Side-chain swaps in a minibinder against a Sporomusaceae Se/S carrier-like protein

A proline on a strand marked one side of the binding site, across from a helix bearing hydrophobic and charged residues. The target was a putative Se/S carrier protein-like domain-containing protein from Sporomusaceae, possibly a single domain of it, and the design was a 76-residue minibinder. Every structure and binding outcome here was predicted from a modeled interface, not measured.

Target sequence: MTAGVKSSGTEHYDWLISFASVHQAIKAEKILVQAGIKVTAMPTPREIDISCGQCLLIAAGDEAAAFKLFAAGQVRWAKLYRRTLAQGPGGPVKIYERVSENTQL

Starting binder: SPFFKSNKELIEAYKSLFERWIEYYAEEGSYEDFRSQVRKQVDEFFKAFPLTEEEEKEMREVYREVVEEYERRYLQ

Modelled complex:
């Protein structure tokens, strides 16, 4: 954040959130949908360390609202990853950078 | 939990989630990974929630149904 390259609107990233369990991910998804936050659910990608079976994707810029809702709803989220699309030798690849871990579990 | 009024509502949520996994694993993963992950989550479900005998039976049927649906769609 403080050292960073600002997103120019041409570089695209989103947020992948993992949870303590699948039922926490289901609860989180319902909370976000009810609040009108666009969310995509998916199984945890094999590219990251597996802590549960289900993750949620939210758009860049929605994280503050999402985590406020998770705190209010006592959702046990686990890890937050920045997801970017990068160019690899065989074409575009998804890169996951872990930026946060919930210490309140 | 107040978000889920009954274990039946939660079982249906898990079923819907596993059904969404079918296309993901067919496109991005494998049948073996799908079966393994669904079994793991069913086992975790049984550990996490006290269930009636009927609810246990329902969740075992969910496992069978979603595995058979994957097989029907992608392994015929």
């Amino acid at each position: 954040m403080t050292a960073g390259v600002k997103s120019s609107g041409t570089e695209h990233y989103d947020w992948l959130i993992s949870f303590a369990s699948v039922h926490q991910a289901i609860k989180a998804e319902k909370i976000l949908v009810q609040a009108g936050i666009k969310v995509t659910a998916m199984p945890t990608p094999r590219e990251i360390d597996i802590s549960c079976g289900q993750c949620l994707l939210i758009a860049a810029g929605d994280e503050a609202a999402a985590f406020k809702l998770f705190a209010a709803g006592q959702v046990r989220w686990a890890k937050l990853y920045r997801r970017t699309l990068a160019q690899g030798p065989g074409g575009p690849v998804k890169i996951y950078e872990r930026v946060s871990e919930n210490t309140q579990l | 939990s107040p978000f889920f009024k009954s274990n039946k509502e939660l079982i249906e949520a898990y079923k819907s989630l596993f059904e969404r996994w079918i296309e993901y694993y067919a496109e991005e993963g494998s049948y073996e990974d799908f079966r393994s992950q669904v079994r793991k989550q069913v086992d975790e479900f049984f550990k996490a929630f006290p269930l009636t005998e009927e609810e246990e039976k329902e969740m075992r049927e969910v496992y069978r149904e979603v595995v058979e649906e994957y097989e029907r769609r992608y392994l015929q």

The starting binder engaged mainly through its first helix. Its Leu10, Ala13, Tyr14, Leu17 and Arg20 faced the target helix, while Trp21, Tyr24 and Tyr25 gathered around target Pro43. Binder Phe3, Phe4 and Phe49, all in loops, and Gln41 in the second helix also touched the target helix.

In round 1, for the Tyr24Arg/Met59Ile variant, predicted affinity declined relative to the starting design. Binder Arg24 lay against target Met42 and Pro43 as the tyrosine had, and position 59 in the third helix made no stable target contact in either form. Elsewhere, binder Tyr14 lost its packing against target His23, and Trp21 against target Gly53. Neither swap could be blamed alone.

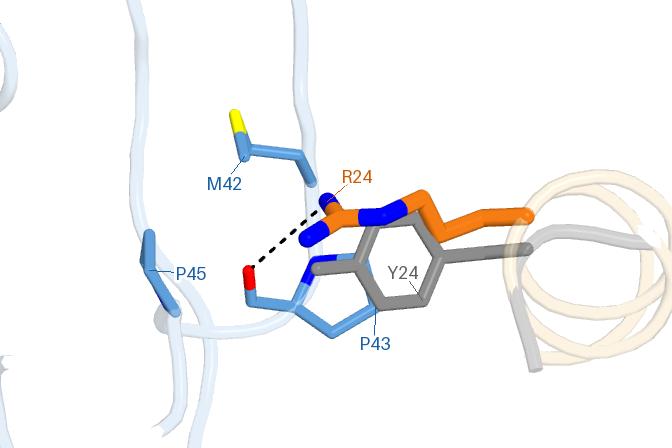
Tyr24Arg is shown near target Met42, Pro43 and Pro45, with the old side chain gray, the new one orange and target residues blue. Dashes in these pictures mark polar contacts in a single prediction; only those that persist from model to model count as bonds in the text.

After Leu10Asn/Phe49Asn in round 2, the binder showed a large predicted loss in affinity relative to the running best. Binder Leu10 and Phe49 had both rested against target His23, whereas Asn10 only grazed it and Asn49 had no lasting contact. Removing hydrophobic cover from the histidine probably cost more than was gained by a new hydrogen bond from binder Lys40 to the target Ser51 backbone.

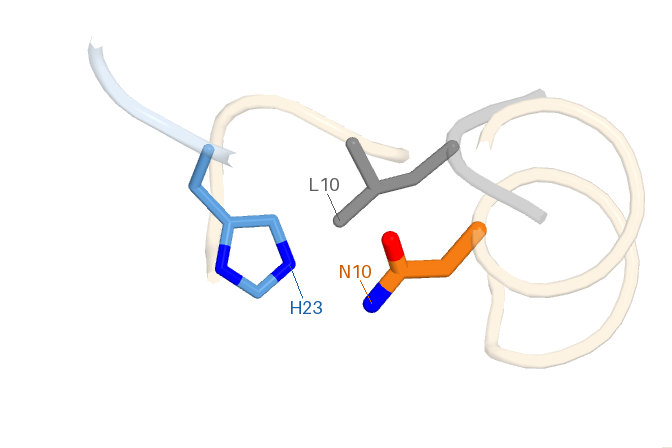
Leu10Asn is shown beside target His23.

In round 3, Leu10Ala/Ala13Gly/Tyr24Leu was classified by prediction as strongly affinity-reducing. The original residues had touched target His23, Ile26 and the Met42–Pro43 pair, respectively, but the variant could not be placed reliably on the target. Smaller side chains offer less packing surface and glycine tends to destabilize helices, so any of the swaps could have contributed.

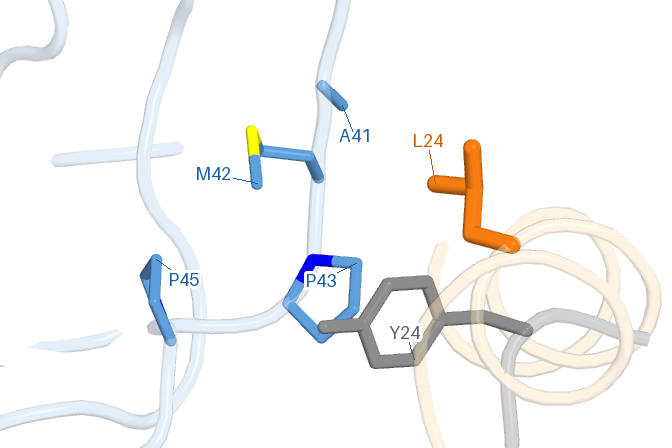
Tyr24Leu is shown with target Ala41, Met42, Pro43 and Pro45.

The Leu17Phe variant of round 4 was expected to bind the target far less tightly than the running best. Binder Leu17 had fitted against target Ile26 and Gln54, in the middle of the interface. No dependable bound structure emerged with phenylalanine, which suggested that this space suited a branched aliphatic chain better than a larger, rigid ring.

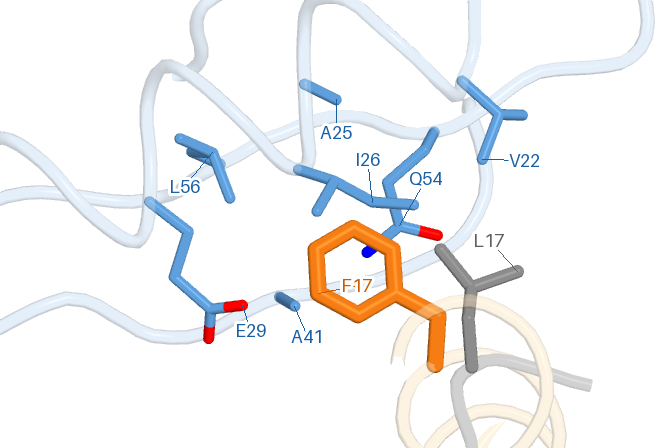
Leu17Phe is shown among target residues including Val22, Ile26 and Gln54.

The main point about Leu10Asn/Tyr24Val, in round 5, was that it greatly weakened the predicted interaction. The swaps replaced the binder leucine next to target His23 and the aromatic ring over target Met42 and Pro43. The variant's placement was too uncertain to give new contacts, though reduced hydrophobic packing at either spot was a plausible cause.

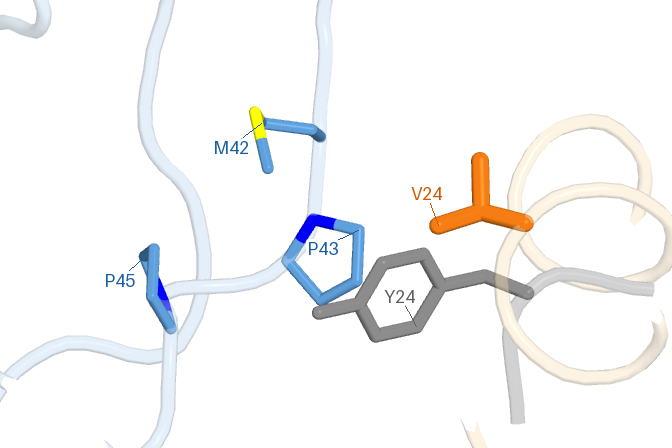
Tyr24Val is shown near target Met42, Pro43 and Pro45.

Round 6 set Tyr14Trp/Tyr25Trp/Phe49Leu against the running best, and modeled binding was much weaker. Binder Tyr14 had contacted target Val22, His23 and Ile26 and hydrogen-bonded to the His23 backbone, while Tyr25 met target Pro43 and Phe49 met His23. Tryptophan is bulkier than tyrosine and lacks its hydroxyl, but without a trustworthy complex the cause stayed unresolved.

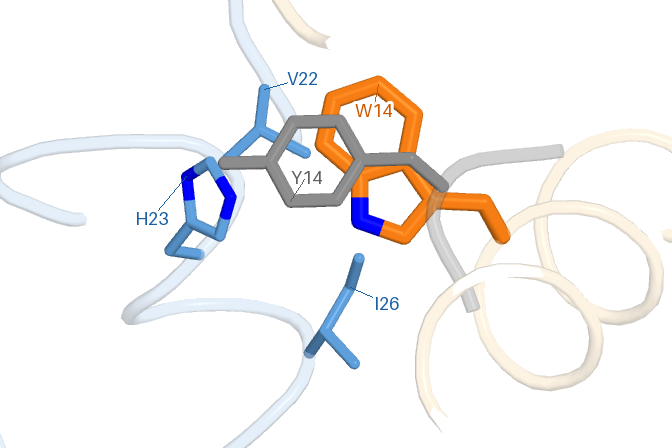
Tyr14Trp is shown with target Val22, His23 and Ile26.

In round 7, for the Glu28Phe/Gln37Arg variant, predicted affinity improved, and it became the running best. Binder loop position 28 had no stable target contact before or after. In the second helix, Gln37 had brushed target Gly53, whereas Arg37 sat near target Arg46, normally an unfavorable pairing of positive charges. Binder Gln41 gained a hydrogen bond to the target Cys52 backbone, and Phe4 lost contact with target Lys30. The new bond may have helped, but the contacts did not clearly explain the gain.

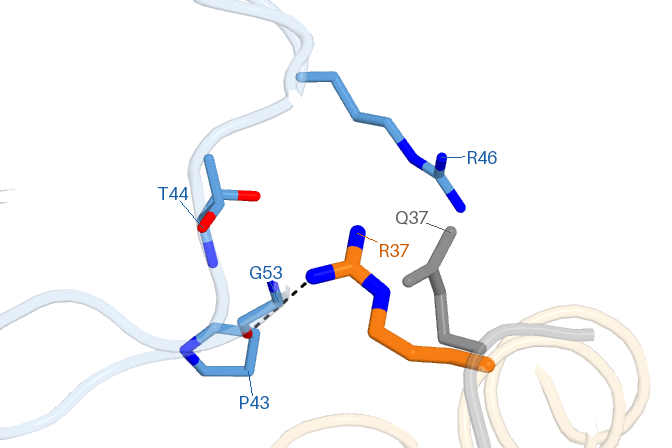
Gln37Arg is shown near target Pro43, Thr44, Arg46 and Gly53.

After Tyr24Arg/Arg37Met/Phe46Ile in round 8, computed affinity fell far below that of the running best. Binder Tyr24 had covered target Pro43 and Arg37 had neighbored target Arg46, while Phe46 in the second helix had no regular target contact and may have supported the fold. The variant found no reliable binding position, so these effects could not be separated.

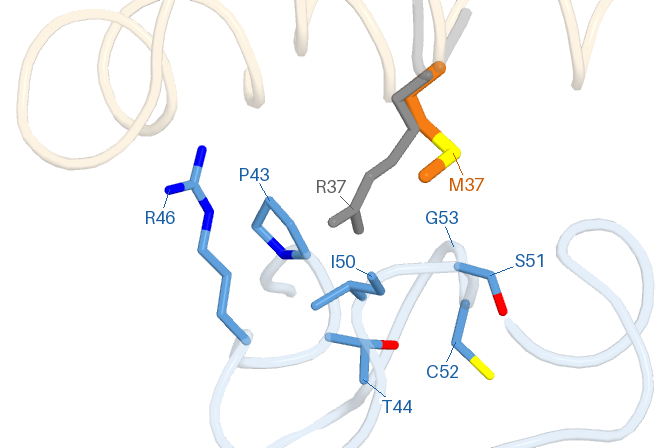
Arg37Met is shown with target residues including Thr44, Arg46 and Cys52.

In round 9, the prediction classed Ser1Asn/Tyr24Gln as strongly affinity-reducing. The binder's first residue held no consistent contact in either form. Gln24 kept the tyrosine's contact with target Pro43, also touched Met42 and hydrogen-bonded to the Ala41 backbone. These apparently useful contacts did not account for the loss.

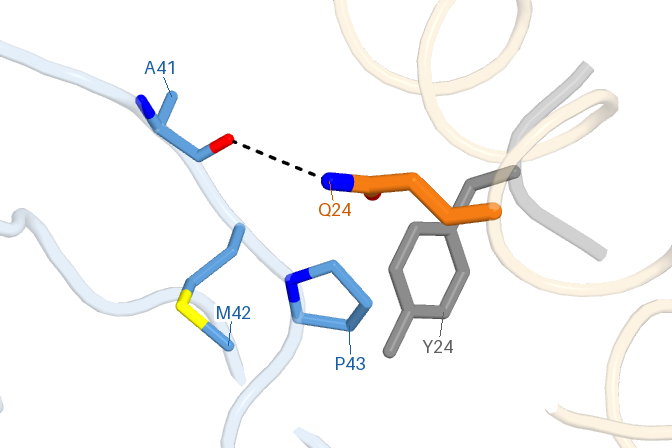
Tyr24Gln is shown with target Ala41, Met42 and Pro43.

The variant with Tyr24Gln alone, in round 10, was expected to bind much less tightly than the running best. Binder Gln24 still touched target Pro43 but formed no hydrogen bond to the strand. Aromatic rings stack well on proline, so the glutamine probably made a poorer version of the same contact in this background.

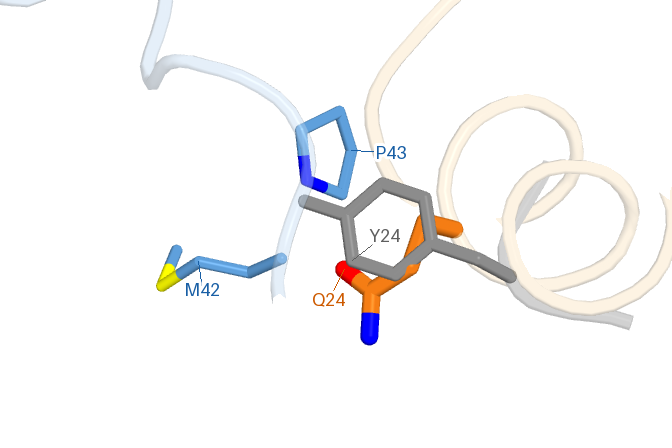
Tyr24Gln is shown beside target Met42 and Pro43.

The finding for Arg37Tyr, in round 11, was that it sharply weakened the modeled interaction. Binder Tyr37 removed the like-charge pairing with target Arg46 and settled against target Cys52, and binder Phe4 regained target Lys30. The contacts thus offered no explanation, and the apparent charge conflict was a poor guide to the arginine's value.

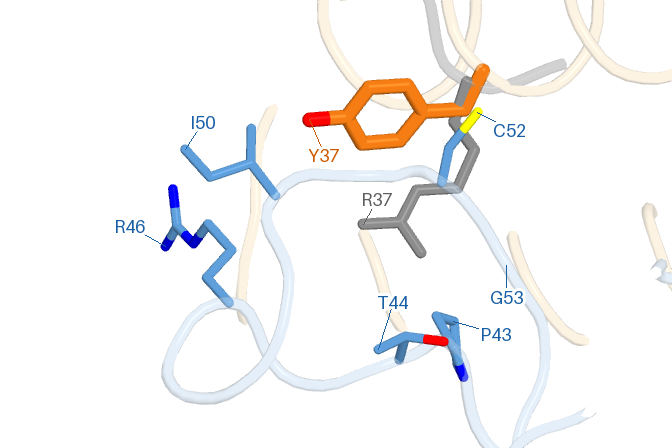
Arg37Tyr is shown near target residues including Arg46, Cys52 and Gly53.

Round 12 compared Phe4Tyr/Leu17Tyr with the running best, and predicted binding was far weaker. Binder position 4 stayed against target Ile26. Tyr17 kept the leucine's contacts with target Val22, Ile26 and Gln54, added Ala25, Glu29 and Ala41, and hydrogen-bonded to Glu29 and the Ala25 backbone. Binder Arg37 no longer neighbored target Arg46. Given the Leu17Phe result, the added contacts may have reflected crowding, although Phe4Tyr could also have contributed.

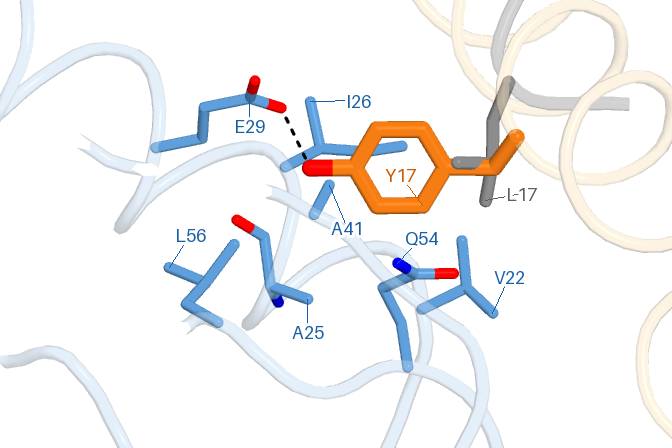
Leu17Tyr is shown among target residues including Ala25, Ile26, Glu29 and Gln54.

In round 13, for the Arg20Phe variant, computed affinity declined steeply. Binder Arg20 had formed a salt bridge with target Glu29, and the variant yielded no credible bound arrangement. Phenylalanine cannot pair with a carboxylate, so loss of the charge pair was the likely cause.

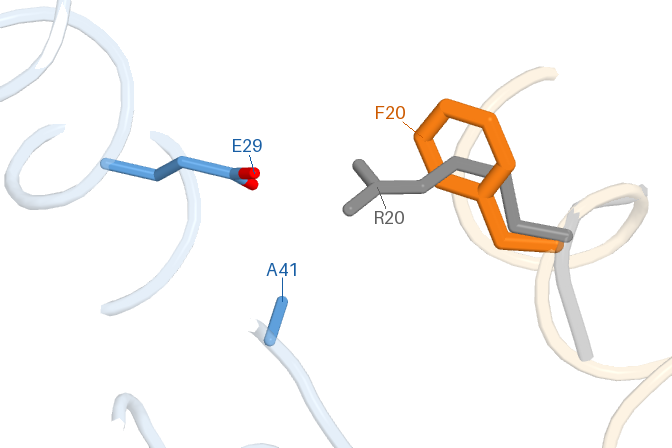
Arg20Phe is shown near target Glu29 and Ala41, with the variant laid onto the earlier design's pose.

After Phe3Val in round 14, the binder showed a large loss in predicted affinity relative to the running best. Binder Phe3 had spanned target Lys27, Lys30 and Ile31. Val3 kept both lysines and made a backbone hydrogen bond to Lys30 but fell short of Ile31, and binder Tyr14 lost its packing against target His23. The smaller side chain apparently covered too little of the helix.

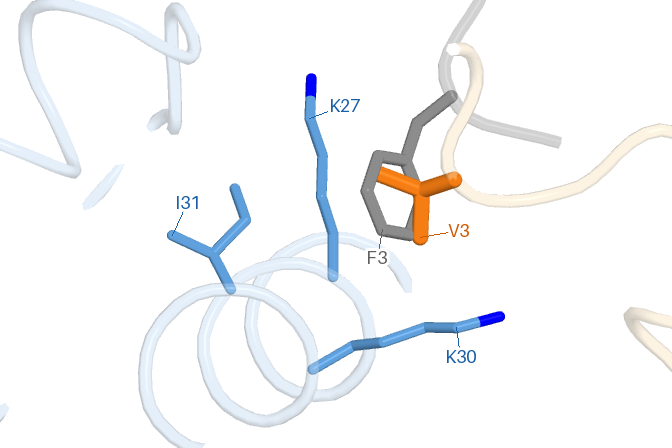
Phe3Val is shown with target Lys27, Lys30 and Ile31.

In round 15, Phe4Trp was predicted to be affinity-enhancing and was carried forward. Binder Phe4 had touched only target Ile26, whereas Trp4 also reached Lys27 and Lys30. The broader indole ring probably helped by covering the hydrocarbon portions of the lysines along with the isoleucine.

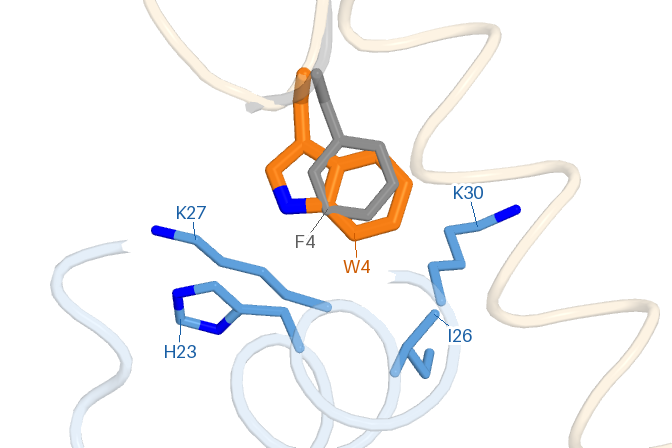
Phe4Trp is shown with target His23, Ile26, Lys27 and Lys30.

The Leu10Met variant of round 16 was expected to bind less tightly than the running best. By then binder Leu10 only skimmed target His23, and methionine did the same. The unchanged contact left the decline unexplained.

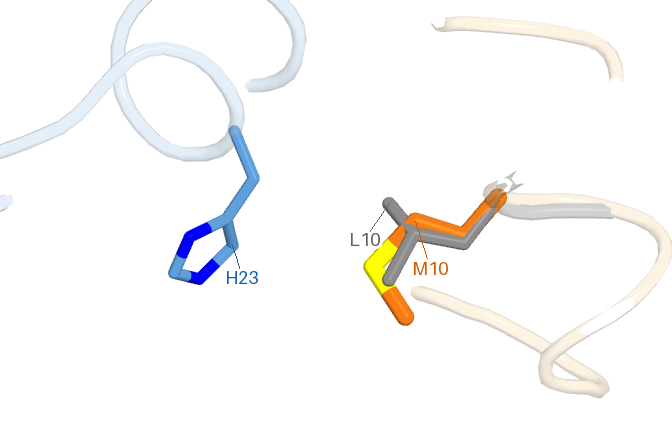
Leu10Met is shown beside target His23.

The result for Ile22Val/Tyr24Gln/Glu27Phe, in round 17, was that it strengthened the predicted interaction, and all three first-helix swaps were kept. Binder position 22 had no stable target contact either way. Gln24 retained target Pro43, gave up Met42 and hydrogen-bonded to the Ala41 backbone, while Phe27 covered Met42 and Pro43, where Glu27 had made no lasting contact. Binder Leu17, Trp21 and Phe28 gained target Val22, Gly53 and Pro43, respectively, while Phe3 lost target Ile31 and Tyr25 lost Pro43. Because Tyr24Gln alone had fared badly, Phe27 may have replaced the missing aromatic packing, but no variant isolated it.

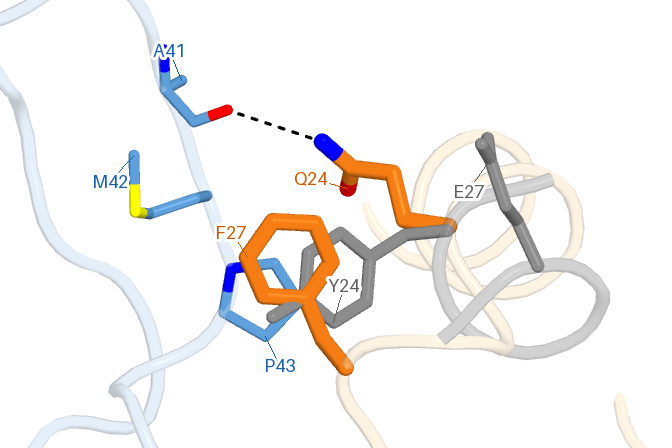
Tyr24Gln and Glu27Phe are shown with target Ala41, Met42 and Pro43.

The best design overall was the round 17 variant, carrying Phe4Trp/Ile22Val/Tyr24Gln/Glu27Phe/Glu28Phe/Gln37Arg. It was predicted to bind far better than the start, and its interface was modeled with confidence. In it, binder Arg37 hydrogen-bonded to the target Thr44 backbone, and the backbone of binder Phe28 to target Arg46.

Final binder: SPFWKSNKELIEAYKSLFERWVEQYAFFGSYEDFRSRVRKQVDEFFKAFPLTEEEEKEMREVYREVVEEYERRYLQ

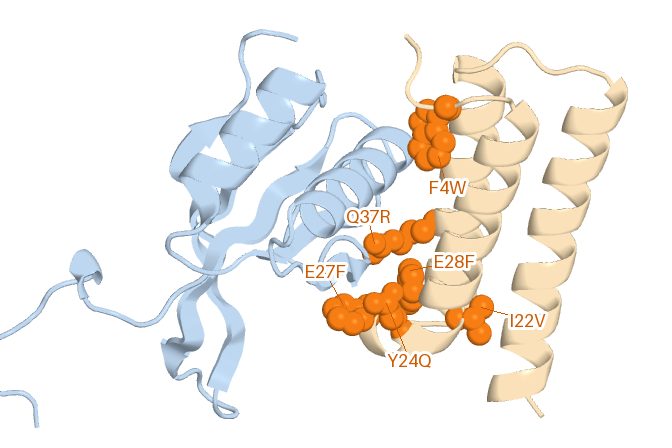
The final complex is shown with the target pale blue, the binder pale orange and side chains that differ from the start as orange spheres.

Along the target helix, the predictions favored large aromatics at binder positions 3 and 4, phenylalanine and tryptophan respectively, over target Ile26, Lys27 and Lys30. They also favored leucine at binder position 17 and an arginine at 20 to pair with target Glu29. Binder Tyr14 and Trp21 combined packing with hydrogen bonds to target His23 and Gln54, although neither was tested alone.

Around target Pro43, the predictions favored aromatic cover, from binder Tyr24 or from Phe27 and Phe28 alongside a hydrogen-bonding Gln24. Arginine was preferred to tyrosine at binder position 37 despite the nearby positive charge. The changes to avoid in the binder were a ring at 17, a small side chain at 3, loss of the charge at 20, replacement of Leu10, and removal of the ring at 24 without adding another nearby.